A lone tryptophan, set in a helix near the C-terminus, marks the binding site on our target, a thioredoxin domain-containing protein from Lysinibacillus. Facing it is an antibody Fv with a heavy chain (HC) and a light chain (LC). Every structure and binding outcome here is computed, not measured.

Target: MNDHRRFLKSFSTNNVGDFFPNQLTLDIEGNTIDTSEISDSPCGYFVFLAGTNCDACNFSVIEEFINKYQKFNYLMLLQGSIEKVNINMDIYSCSMRLISNQLNGNGLIPSVLVINPKGQIVANGIFNSLDILEAIAWPLLHVYNDKKED

Starting Fv: VH: QVQLVQSGAEVKKPGSSVKVSCKASGGTFNKYTLSWVRQAPGQGLEWMGGILLLFGIPNYAQKFQGRVTITADESTSTAYMELSSLRSEDTAVYYCARDNNLGFNFAGFNVDYEVIWGQGTTVTVSS VL: QSALTQPASVSASPGQSITISCTGTSSDVGFYFFVSWYQQHPGKAPKLLIFDVSRRPSGVSHRFSGSKSGNTASLTISGLQAEDEADYYCSSFIGPGAWVFGTGTKVTVL

Numbering runs sequentially along each chain, with no antibody scheme. Residues marked HC or LC are the binder's, and all others are the target's.

The tryptophan is W138, and its helix includes D131, I132, A135, I136 and P139. Nearby lie a strand from V122 to I126 and loops bearing F11 and L108. At the outset, CDR-H2 rests on the helix, CDR-H3 spans helix and strand, and the LC meets the loops and I126. Each step modifies the best design so far, our baseline.

Problem: If we make HC N110->Q + LC G30->Y, do we lose predicted affinity?

Solution: No, it is kept. Neither original residue, in CDR-H3 and CDR-L1 respectively, has a steady target contact. HC Q110 only grazes N14 and LC Y30 only grazes L108, so the added bulk probably buries little. The baseline stands.

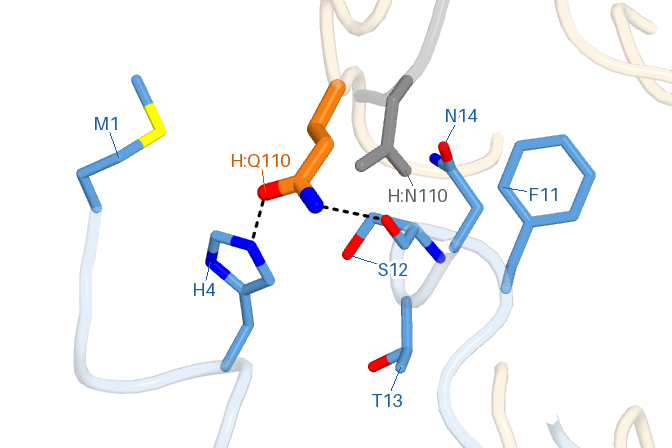
HC N110->Q near target F11, S12, T13 and N14, with the old side chain gray, the new one orange and target residues blue. Only one of the repeated predictions is pictured each time, with dashes for its possible hydrogen bonds; the text goes by what most predictions agree on, which may be fewer bonds.

Problem: Is the HC G103->D variant expected to bind less or more avidly than the baseline?

Solution: Less avidly. HC G103, in CDR-H3, makes a main-chain hydrogen bond with I126, whereas the variant yields no reliable pose. Glycine may allow a close approach to the strand that a larger, charged residue hinders. We keep glycine.

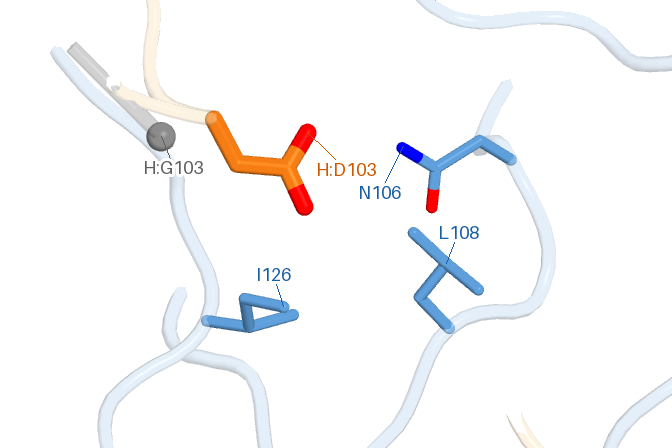
HC G103->D with target N106, L108 and I126.

Problem: Is HC I57->V + HC F104->H predicted to be worse at binding than the baseline?

Solution: Yes, worse. HC I57 in CDR-H2 lies against D131 and I132, and HC F104 in CDR-H3 against A135 and I136. The variant cannot be placed with confidence. Both mutations reduce the nonpolar surface offered to the helix, but this pair cannot tell us which matters. Neither is kept.

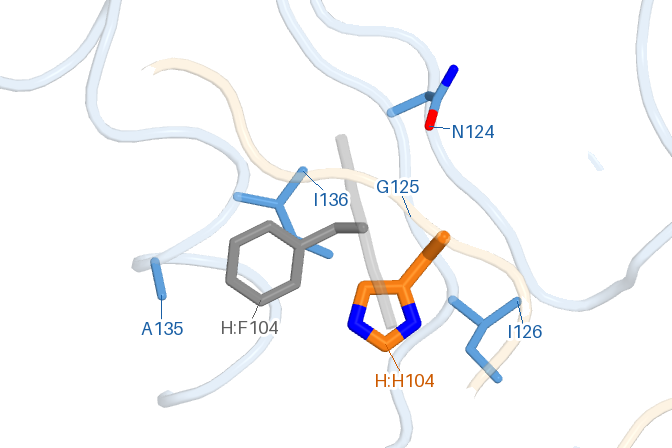
HC F104->H with target N124, G125, I126, A135 and I136.

Problem: Compare HC N100->P with the baseline: which is modelled to bind more tightly?

Solution: The variant. This CDR-H3 asparagine only brushes F11, and proline has no steady contact. The pose shifts, bringing LC F34 against L108, while HC N101 leaves F11 and HC F104 leaves A135. Those exchanges do not obviously explain the gain, though proline may stiffen the loop in a useful shape. HC P100 enters the baseline.

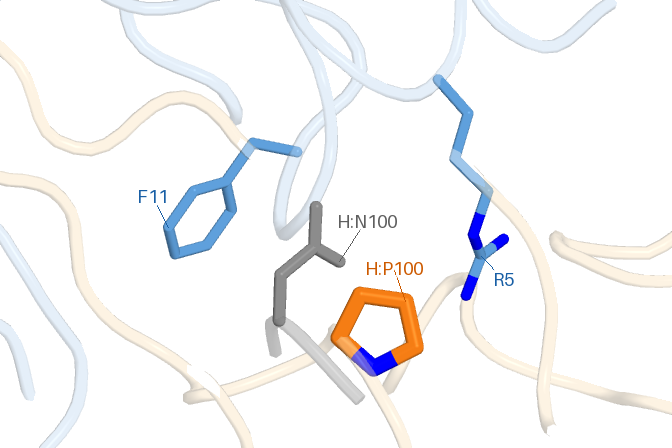
HC N100->P with target R5 and F11.

Problem: In which direction does LC P96->F push predicted binding?

Solution: Nowhere; it stays about level. In CDR-L3, proline sits against I126, N128 and I132, while phenylalanine reaches A135 in a shifted pose. HC F104 regains A135, but HC G103 loses its bond to I126, LC F31 leaves I109, and LC F34 leaves L108. Gains and losses seem to cancel, and proline stays.

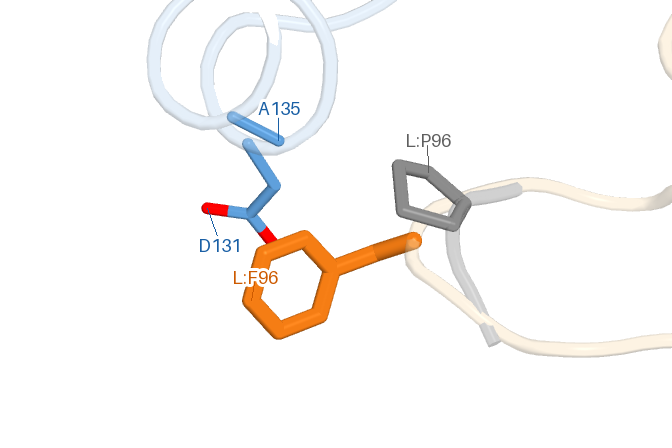
LC P96->F with target D131 and A135, the old binder laid onto the new pose.

Problem: Does HC I57->V on its own cost us predicted affinity?

Solution: Yes, a great deal. Valine meets D131 and I132 just as isoleucine does, so the contacts do not explain the drop. Perhaps isoleucine's extra carbon makes a snugger fit against the helix. We retain isoleucine.

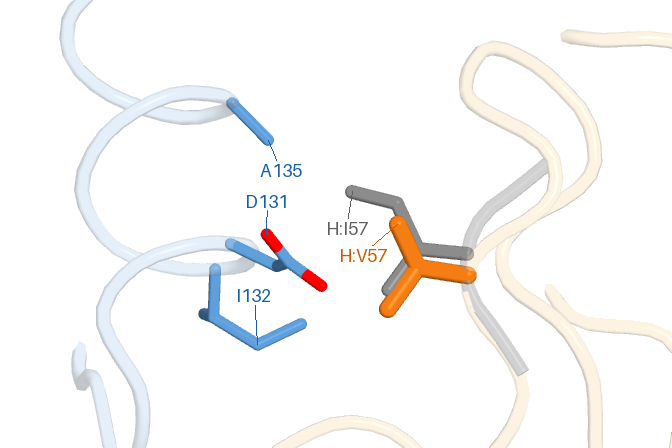
HC I57->V with target D131, I132 and A135.

Problem: Can you tell me whether HC N59->D + HC G103->D is expected to bind less or more avidly than the baseline?

Solution: Far less avidly. HC N59, in CDR-H2, only skims N128, while HC G103 bonds to the I126 backbone. With two new negative charges, no dependable pose emerges. HC G103->D was already unfavorable alone, but the share due to HC D59 is unknown. Both are discarded.

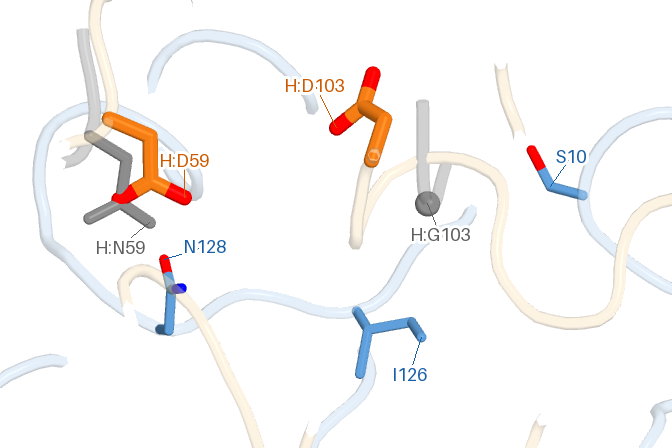
HC N59->D + HC G103->D with target S10, I126 and N128, the variant laid onto the earlier design's pose.

Problem: Is HC I57->V + LC F34->G a worse binder than the baseline, as modelled?

Solution: Yes, much worse, and its pose is uncertain. HC I57 covers D131 and I132, and LC F34 in CDR-L1 covers F11 and L108. Glycine removes a ring from that hydrophobic patch, but the valine mutation is very costly by itself, so we cannot assign glycine a penalty. The baseline is unchanged.

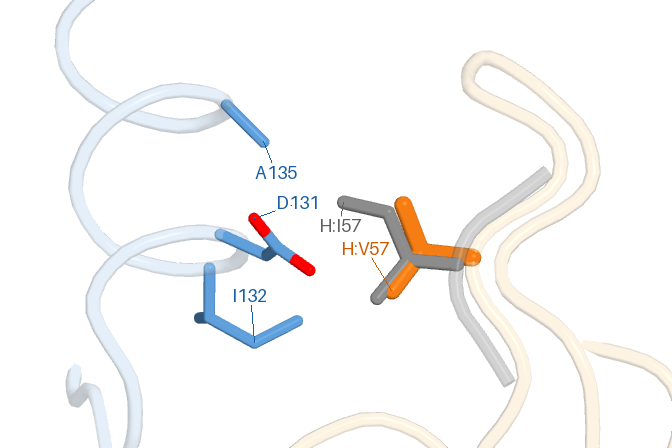
HC I57->V with target D131, I132 and A135.

Problem: Set HC F106->Y beside the baseline: which has the tighter computed binding?

Solution: The variant does. This CDR-H3 ring nestles among A123, I136, W138 and P139. Tyrosine keeps all four, adds contact with A135 and hydrogen-bonds to its backbone. The likely benefit is a polar anchor gained without sacrificing nonpolar packing. We carry HC Y106 forward.

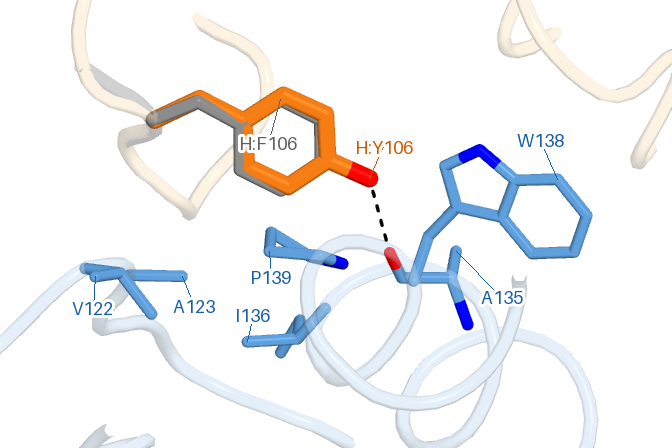
HC F106->Y with target V122, A123, A135, I136, W138 and P139.

Problem: Which way does HC G108->A move predicted binding?

Solution: Downward. Neither residue at this CDR-H3 position touches the target steadily, so contacts offer no explanation. The loop may need a backbone shape that glycine adopts more easily. Glycine remains.

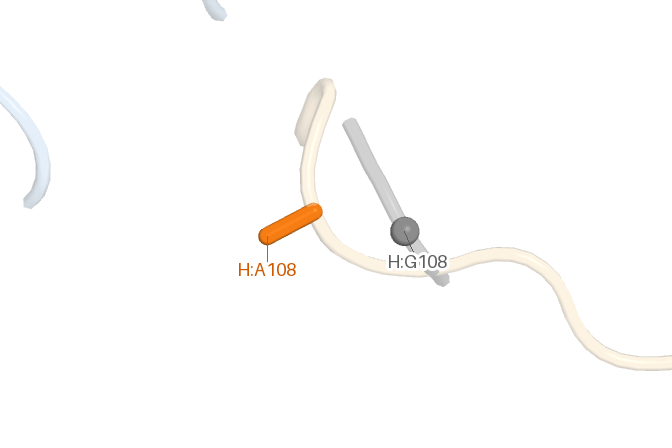
HC G108->A, with no target residue close enough to be drawn.

Problem: If we make LC R55->S + LC F93->L, does predicted affinity fall?

Solution: No, it rises. LC R55 in CDR-L2 grazes S12, and LC F93 in CDR-L3 leans on I126, but neither smaller replacement holds a steady contact. As the pose shifts, HC F104 recovers A135, LC F31 meets L108, and LC F33 meets I126. Meanwhile HC G103 loses its bond to I126, LC Y32 leaves I126, and LC F34 leaves L108. Trimming may let the Fv settle better, though neither mutation can be credited separately. Both join the baseline.

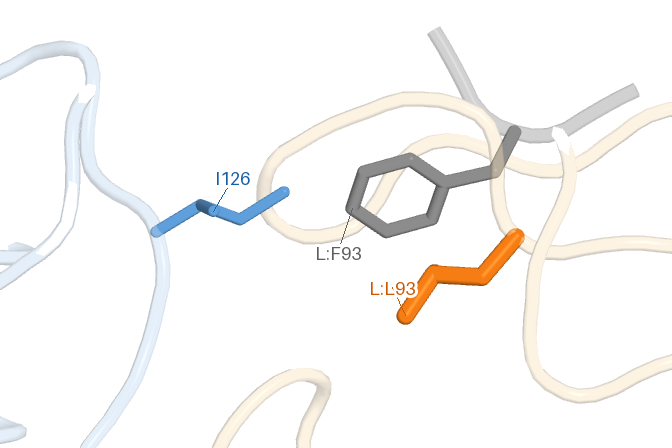
LC F93->L with target I126.

Problem: Should we expect HC Y106->E to bind less or more avidly than the baseline?

Solution: Much less avidly. Tyrosine now fits against A123, I136 and P139 and bonds to the A135 backbone, whereas glutamate gives no trustworthy pose. A carboxylate is probably costly to bury here, and it cannot donate a hydrogen bond to a backbone carbonyl. We keep tyrosine.

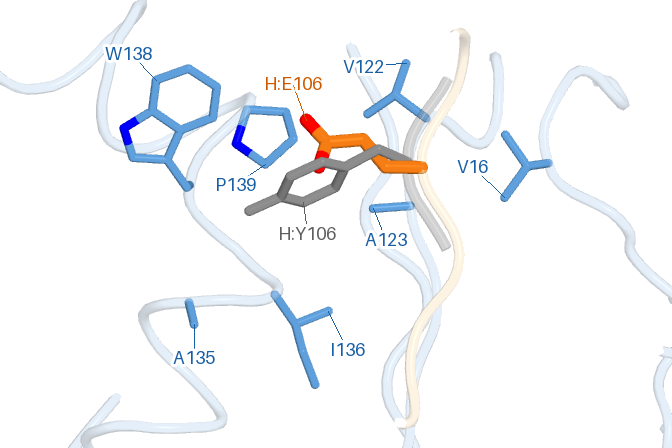
HC Y106->E with target V16, V122, A123, A135, I136, W138 and P139.

Problem: Is HC F104->Y worse than the baseline in predicted binding?

Solution: Yes, far worse. Phenylalanine contacts A135 and I136, but tyrosine holds only I136. Elsewhere, LC F33 trades F11 for L8, and LC D52 bonds to the S10 backbone. Unlike the hydroxyl of HC Y106, this one finds no partner on the target and may crowd a nonpolar spot. Phenylalanine stays.

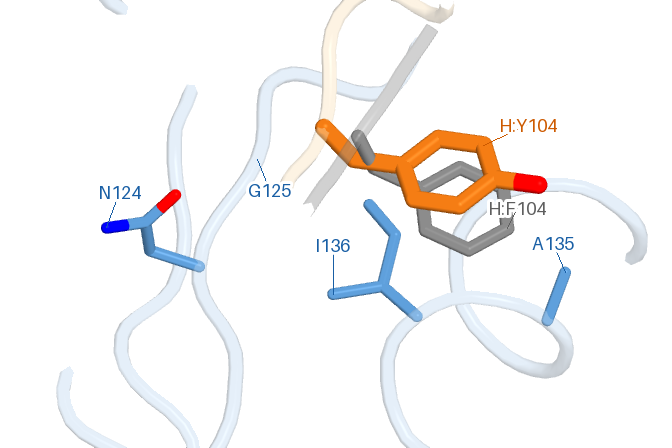
HC F104->Y with target N124, G125, A135 and I136.

Problem: Between HC Y106->Q and the baseline, which is computed to bind more tightly?

Solution: The baseline. Glutamine preserves tyrosine's contacts with A123 and P139 and hydrogen-bonds to the backbone of both A135 and I136, but no longer packs against I136. Apparently an extra hydrogen bond cannot replace the ring. The mutation is dropped.

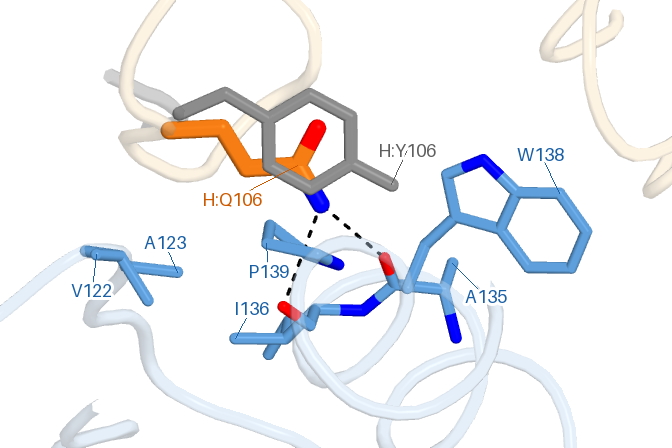
HC Y106->Q with target V122, A123, A135, I136, W138 and P139.

Our best design therefore carries HC N100->P + HC F106->Y + LC R55->S + LC F93->L. It is predicted to bind far better than the starting Fv, with moderate confidence in the modelled interface.

Final Fv: VH: QVQLVQSGAEVKKPGSSVKVSCKASGGTFNKYTLSWVRQAPGQGLEWMGGILLLFGIPNYAQKFQGRVTITADESTSTAYMELSSLRSEDTAVYYCARDPNLGFNYAGFNVDYEVIWGQGTTVTVSS VL: QSALTQPASVSASPGQSITISCTGTSSDVGFYFFVSWYQQHPGKAPKLLIFDVSSRPSGVSHRFSGSKSGNTASLTISGLQAEDEADYYCSSLIGPGAWVFGTGTKVTVL

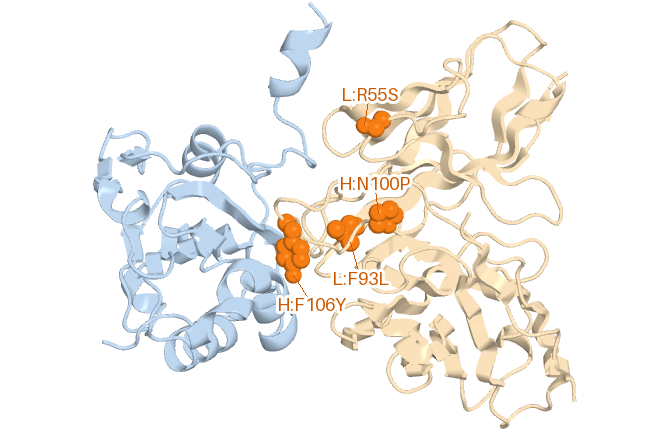
The whole final complex, with the target pale blue, the binder pale orange and side chains that differ from the start as orange spheres.

What does this target want? The predictions favor hydrophobic cover for its helix: isoleucine at HC 57 against D131 and I132, phenylalanine at HC 104 against A135 and I136, and tyrosine at HC 106, combining an aromatic ring with a bond to the A135 backbone. In the final model, HC F55 covers A135 and W138, while HC N105 and HC A107 make main-chain bonds to N124 and V122. LC F31 and LC F33 between them cover F11, L108 and I126, LC P96 meets I126 through N128, and LC D52 bonds to S12. Of these supporting positions only LC 96 is varied, and it tolerates phenylalanine.

The models also favor proline at HC 100, glycine at HC 103 and HC 108, and the smaller pair at LC 55 and LC 93. They disfavor shortening HC I57, adding a hydroxyl to HC F104, placing an acid at HC 103 or HC 106, and giving up the ring of HC Y106 for extra hydrogen bonding.